# Side-chain substitutions in a nanobody against a diatom ClpS protein

The target was a ClpS core domain-containing protein from the diatom class Coscinodiscophyceae, possibly just one domain of it.

Target sequence: MTLSAGPAVLDKPATKKEEKVDKEAKKESAGAKSKGWAVRLYNDPMNKREFVARCLTEVCGLNDGSAYQVMMAAHQFGRSVIGNYHLEMAELYRDQLTEHGLVVDMVPLDDE

Starting nanobody: QVQLQESGGGLVQAGGSLRLSCAASGHTFSLNDMGWFRQAPGKEREFVGAITLKGGFTSYADSVKDRFTISRDNAKNTVYLEMNNLKPEDTAVYYCAALEEDWLDLEPEEHYDYWGQGTQVTVSS

Modelled complex:
Amino acid sequence: MTLSAGPAVLDKPATKKEEKVDKEAKKESAGAKSKGWAVRLYNDPMNKREFVARCLTEVCGLNDGSAYQVMMAAHQFGRSVIGNYHLEMAELYRDQLTEHGLVVDMVPLDDE
Amino acid sequence: QVQLQESGGGLVQAGGSLRLSCAASGHTFSLNDMGWFRQAPGKEREFVGAITLKGGFTSYADSVKDRFTISRDNAKNTVYLEMNNLKPEDTAVYYCAALEEDWLDLEPEEHYDYWGQGTQVTVSS
């Protein structure tokens, strides 16, 4: 069972004039840190699944099936990726989930 | 109350297979997840694996992953442990356990409310 949601790259192309078709390709730098951040849930002996699922759905917007898969992966492997987000959103979710008592962190996604 | 009864233990040669069963009886409507633990002589009891009621998700200790499979038959209130490619270090008393809550972490023994008496598995080399 695959446990990661693939990294979501939220960078926009440099131009919003895509209707004319992007003809100009903008190269992304190798190794740039603009690809986003993974927020991760850790296995945790103090919390119950109903509470954790509610936090994941209300804070991060996961549907019930995705929340359950994230929780079971955290149990099975020690941690699981909740999702990939731009920096500000990742910090918000990490902080809000931590305030609710979940054990979470965030790590940069690297294209290298 | 709930009673758990394991069966299927025994002596088996290394490389062999065994299937354990654990039947729950009594007030089983209160049960949620079920798991397996084992205790070798002179060692602490350790988590083997568990299966959730909702969704049937399984998790396993690293030492048995890919060799052991847990399944359950909810109509019979029975959980199974299929053990393949057994090794001498798998020798232990195997305990079935069940819990009523929906804990995120299913490894801690203290989360489990009911325990069987255990069944001996002995793997000879």

Every structure and outcome here was computed, and no binding was measured. Residues are numbered sequentially along each chain, without an antibody numbering scheme.

The site comprised a strand (Leu41, Tyr42), a loop (Asn43 to Lys48) and helical segments bearing Arg49, Val52, Tyr68, Met71 and His75. The nanobody's CDR3 lay along the loop, CDR2 met Tyr68, Met72 and His75, and CDR1 reached Arg49. Each variant was compared with its parent, the best design up to that point.

## 1. Leu104 to Phe

Replacing Leu104 in CDR3 with Phe had a positive predicted effect. Leucine had touched the target's Arg49 and Met71. The ring kept Met71 and reached Leu41, Tyr42, Asn43, Lys48, Val52, Ala74 and His75, while the backbone hydrogen bond to Asn47 survived. It probably filled a largely nonpolar pocket more completely. This variant became the parent.

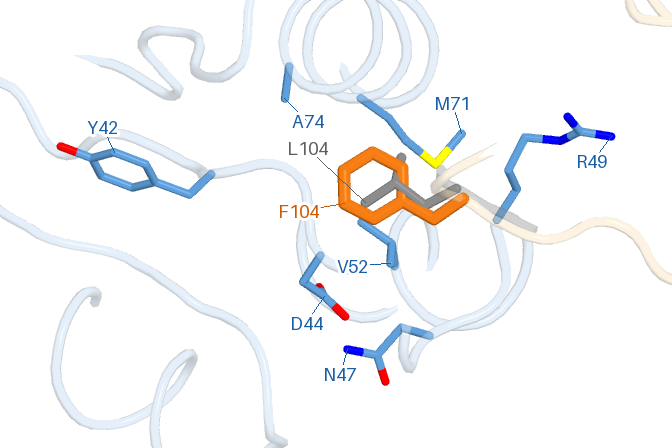
Leu104 (gray) to Phe (orange), with target residues in blue, including Tyr42, Val52, Met71 and Ala74. Here and below, any dashes link polar atoms that lie close in one sampled model; the discussion ignores those that don't recur across predictions.

## 2. Asp33 to Arg

The predicted effect of changing Asp33 in CDR1 to Arg was strongly negative. Aspartate had formed a salt bridge with the target's Arg49, and the variant could not be placed reliably on the target. Losing that bridge and bringing like charges together was a plausible cause. Asp33 stayed.

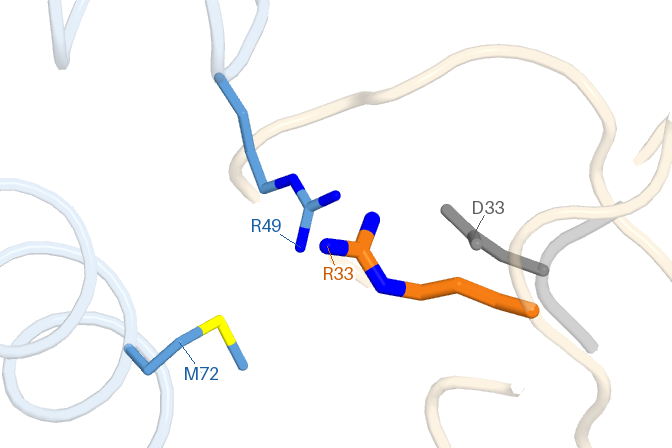
Asp33 to Arg, with the target's Arg49 and Met72.

## 3. Gly55 to Glu

Glu in place of CDR2's Gly55 was positive in the prediction. Glycine had made no lasting contact, whereas glutamate lay against the target's Tyr68 and hydrogen-bonded to it. The nanobody's Lys54 and Phe57 lost their own Tyr68 contacts, but the exchange was apparently worthwhile. Glu55 joined Phe104 in the parent.

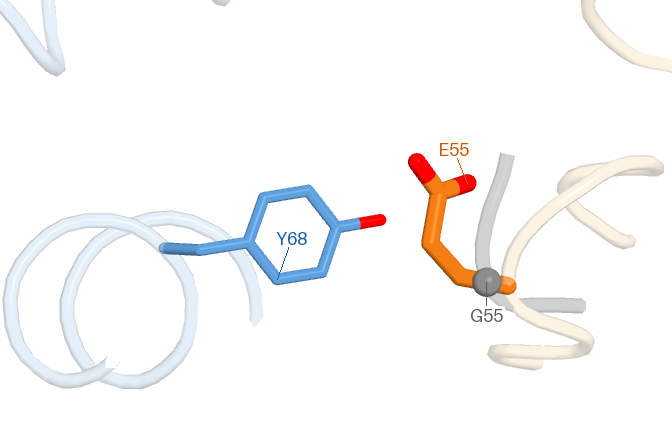
Gly55 to Glu, with the target's Tyr68.

## 4. Phe104 to Tyr

Changing Phe104 to Tyr had a large negative predicted effect. Tyrosine hydrogen-bonded to the backbone of the target's Tyr42 but lost Leu41 and Ala74, and the nanobody's Glu55 lost its hydrogen bond to Tyr68. Accommodating the hydroxyl may have cost more than its new bond returned. Phe104 remained.

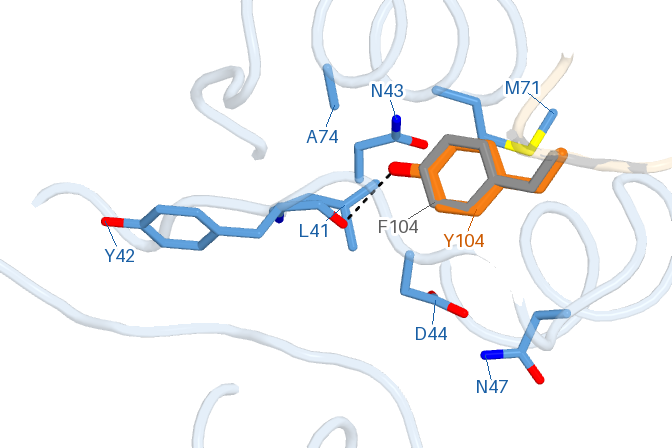
Phe104 to Tyr, with the target's Leu41, Tyr42, Asn43 and Ala74.

## 5. Trp103 to Arg

For Trp103 to Arg, in CDR3, the predicted effect was negative. Tryptophan had rested against the target's Met46 and Lys48, while arginine kept only the backbone hydrogen bond to Arg49. The indole's broad surface probably suited this spot better than a cation did. The substitution was discarded.

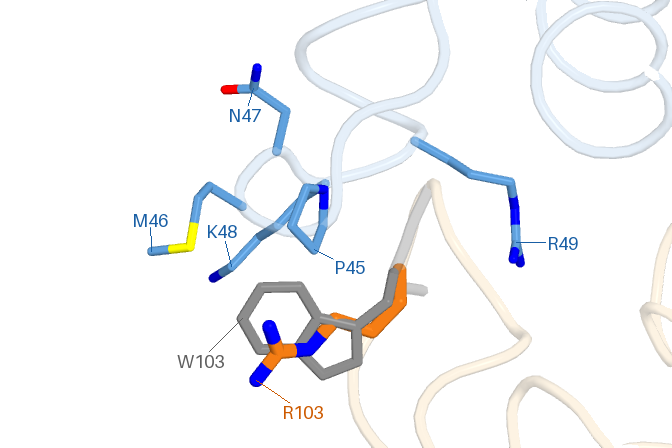
Trp103 to Arg, with the target's Met46, Lys48 and Arg49.

## 6. Leu106 to Phe

Substituting Phe for Leu106 in CDR3 gave a negative predicted effect. Both side chains touched the target's His75, but the nanobody's Phe104 now lost its contact with that histidine. The larger ring may have disturbed the neighboring fit, and leucine was kept.

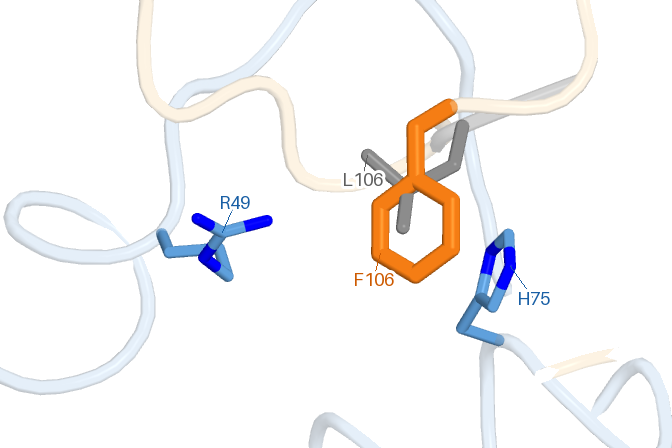
Leu106 to Phe, with the target's Arg49 and His75.

## 7. Glu101 to Arg

The charge reversal of Glu101 to Arg, in CDR3, was predicted to have a negative effect. Arginine still lay alongside the target's Lys48 but could not reproduce glutamate's salt bridge, suggesting that charge mattered beyond simple contact. The parent was unchanged.

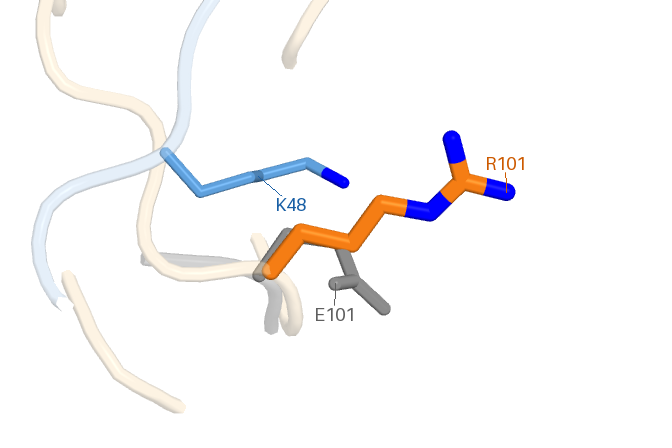
Glu101 to Arg, with the target's Lys48.

## 8. Phe104 to Ile

With Ile replacing Phe104, the predicted effect was sharply negative. Isoleucine kept the target's Val52 and Met71 and touched Asn47, Lys48 and Arg49, but lost Leu41, Tyr42, Asn43, Ala74 and His75. This short, branched side chain seemed unable to span the pocket and was not adopted.

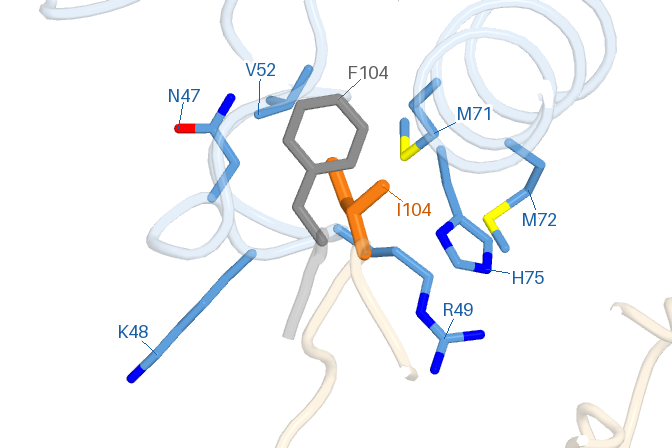
Phe104 to Ile, with the target's Asn47, Lys48, Arg49, Val52 and Met71.

## 9. Asp33 to Tyr

Asp33 to Tyr produced a large negative predicted effect. The salt bridge to the target's Arg49 was gone, and no dependable binding arrangement emerged. Since neutral tyrosine fared as arginine had, repulsion alone could not explain both results. The loss of the acid, added bulk, or both could. Aspartate was retained.

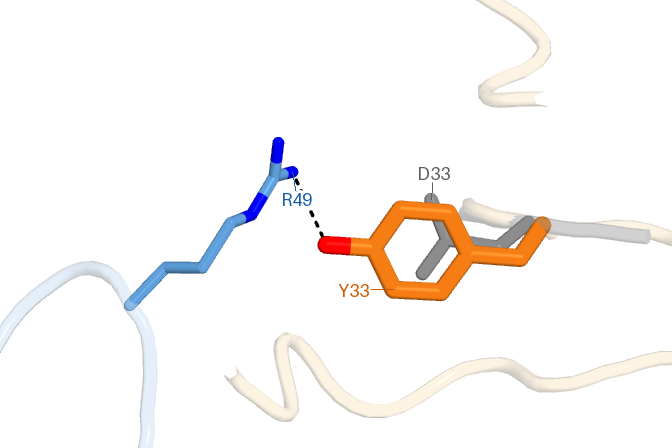
Asp33 to Tyr, with the target's Arg49.

## 10. Phe57 to Arg

In CDR2, exchanging Phe57 for Arg was negative in the prediction. Either residue touched the target's Met72. Elsewhere, the nanobody's Thr52 and Phe104 gained contacts, but hydrogen bonds from Ser59 to the target's His75 and from Asp105 to its Asn43 disappeared. Those losses may have outweighed the gains. Phe57 stayed.

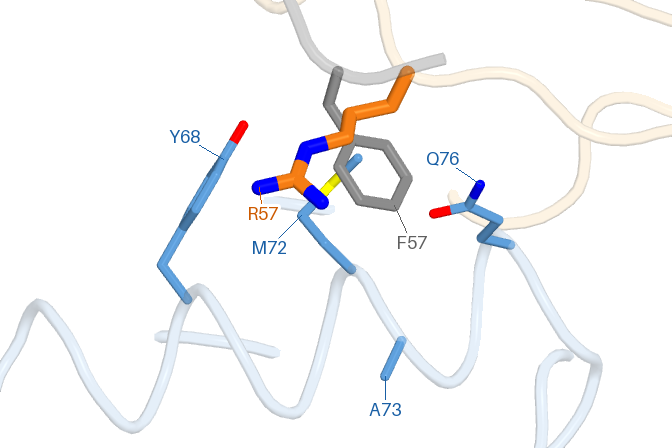
Phe57 to Arg, with the target's Tyr68, Met72 and Gln76.

## 11. Leu99 to Ala

Trimming Leu99 in CDR3 to Ala had a positive predicted effect. Neither residue made a persistent target contact, although the nanobody's Thr52 now touched the target's Arg49. The smaller side chain may have let the loops settle differently, but the contacts did not establish a cause. Ala99 was carried forward with Glu55 and Phe104.

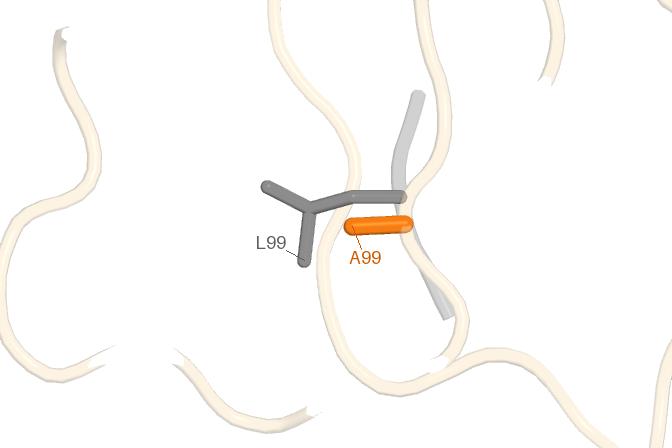
Leu99 to Ala, with no target residue close enough to be drawn.

## 12. Phe104 to Met

A strongly negative predicted effect followed the substitution of Phe104 with Met. Methionine reached much of the pocket but missed the target's Leu41 and Tyr42. The nanobody also shifted, separating its Glu55 from Tyr68 and its Phe57 from Met72. A flexible chain perhaps anchored it less well than a rigid ring. The parent kept Phe104.

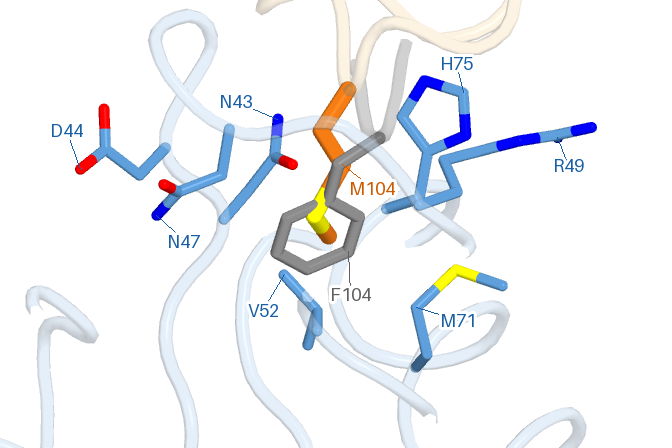
Phe104 to Met, with the target's Asn43, Val52, Met71 and His75.

## 13. Leu106 to Ser

When Leu106 became Ser, the predicted effect was strongly negative. Serine lost the target's His75 and only grazed Asn43 and Pro45. The nanobody moved, and CDR2 traded its contacts with Arg49, Tyr68 and Met72 for a different arrangement. Leucine's bulk may have braced the original orientation, and it was kept.

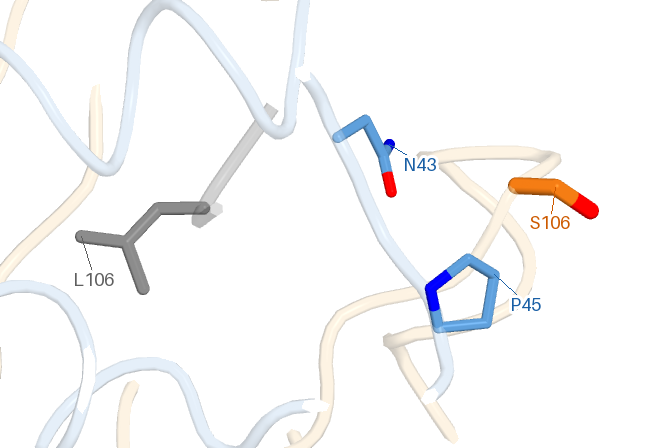
Leu106 to Ser, with the old binder laid onto the new pose beside the target's Asn43 and Pro45.

## 14. Trp103 to Gln

Gln in place of Trp103 had a large negative predicted effect. It gave up contact with the target's Lys48 and hydrogen-bonded to the backbone of Pro45, a bond that the nanobody's His111 lost. Even a new salt bridge from Glu55 to the target's Arg49 apparently could not compensate for removing the indole. The variant was set aside.

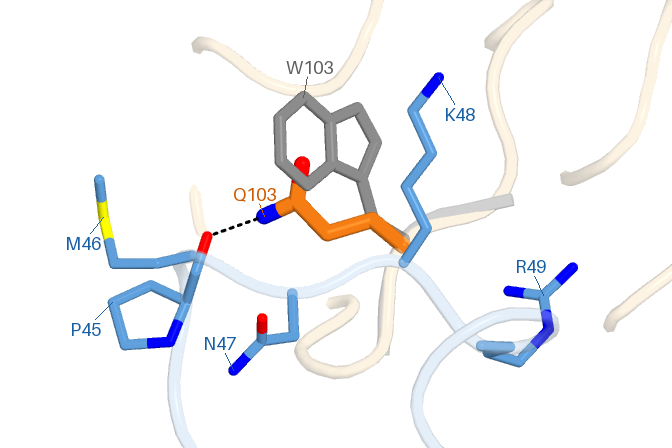
Trp103 to Gln, with the target's Pro45, Lys48 and Arg49.

## 15. Trp103 to Phe

Changing Trp103 to Phe was strongly negative in the prediction. Phenylalanine preserved both the contact with the target's Lys48 and the backbone hydrogen bond to Arg49, so the contacts did not explain the drop. Aromatic character alone seemed insufficient, and Trp103 remained.

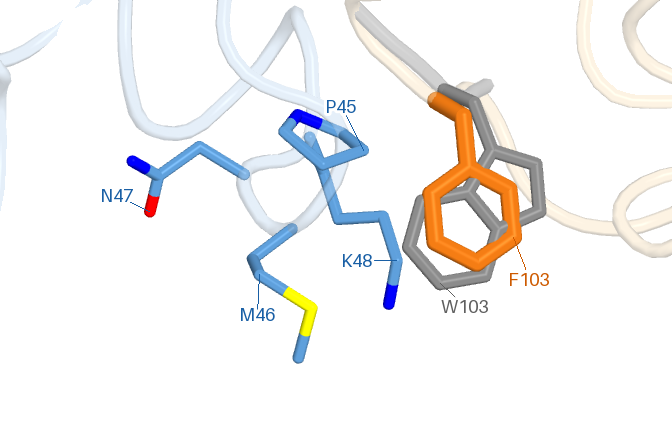
Trp103 to Phe, with the target's Pro45, Met46 and Lys48.

## 16. Phe104 to Trp

Enlarging Phe104 to Trp gave a negative predicted effect, milder than those of Tyr, Ile or Met. Tryptophan kept the target's Leu41 and Tyr42 and hydrogen-bonded to the backbone of Met71, but lost Ala74 and His75. The bigger ring system probably matched the pocket less closely and was not kept.

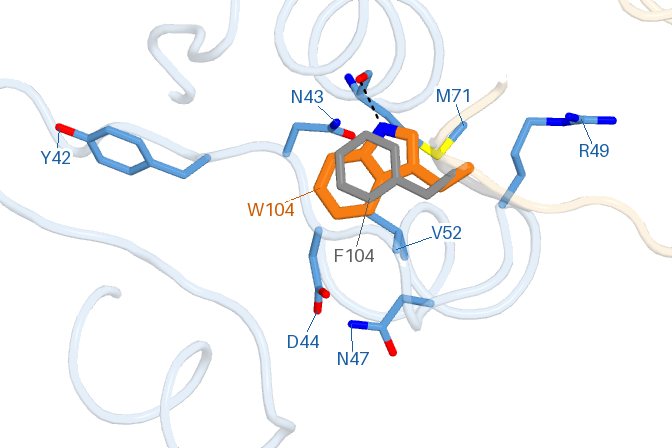
Phe104 to Trp, with the target's Tyr42, Asn43, Val52 and Met71.

## 17. Leu106 to Ala

For Leu106 to Ala, the predicted effect was large and negative. Like serine, alanine lost the target's His75 and merely brushed Asn43 and Pro45. The nanobody shifted, breaking Ser59's hydrogen bond to His75. Since alanine is nonpolar, lost size was the likelier explanation for both small residues. Leu106 stayed.

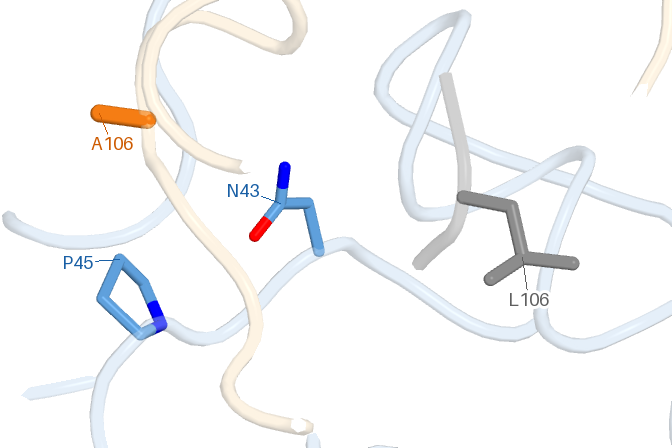
Leu106 to Ala, with the old binder laid onto the new pose beside the target's Asn43 and Pro45.

## The best design

The best design combined Gly55 to Glu, Leu99 to Ala and Leu104 to Phe. It was predicted to be far better than the starting nanobody, with a confidently modelled interface.

Final sequence: QVQLQESGGGLVQAGGSLRLSCAASGHTFSLNDMGWFRQAPGKEREFVGAITLKEGFTSYADSVKDRFTISRDNAKNTVYLEMNNLKPEDTAVYYCAAAEEDWFDLEPEEHYDYWGQGTQVTVSS

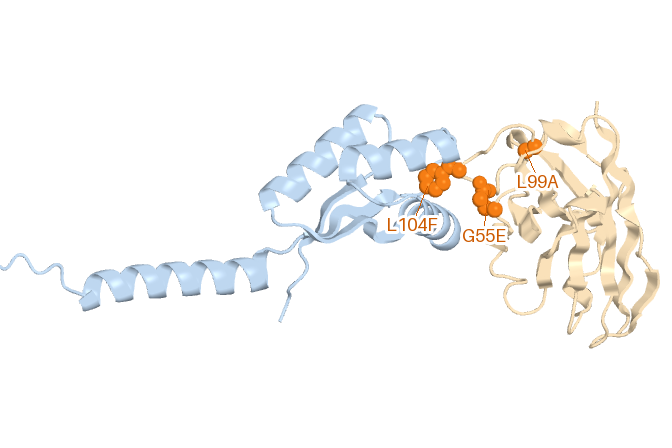
The final complex, with the target pale blue, the nanobody pale orange and the side chains that differ from the start as orange spheres.

## What the predictions favor against this target

The predictions favor Phe at binder position 104, in the pocket lined by the target's Leu41, Tyr42, Val52, Met71 and Ala74. Aliphatic, hydroxylated and larger aromatic alternatives all did less well. Nearby, they favor Trp103 against the target's Lys48 and the medium-sized, nonpolar Leu106 against its His75.

Acidic binder residues suit the target's basic patch, with Asp33 facing Arg49 and Glu101 facing Lys48. In CDR2, Glu55 is favored beside the target's Tyr68 and Phe57 beside its Met72, while Ala99 in CDR3 seems to help indirectly. The binder's Asp102, Asp105, Ser59 and His111 also supplied hydrogen bonds but were never varied.

The predictions argue against arginine at binder positions 33, 57, 101 and 103, against shrinking 103 or 106, and against trading a close fit at 104 for an extra hydrogen bond.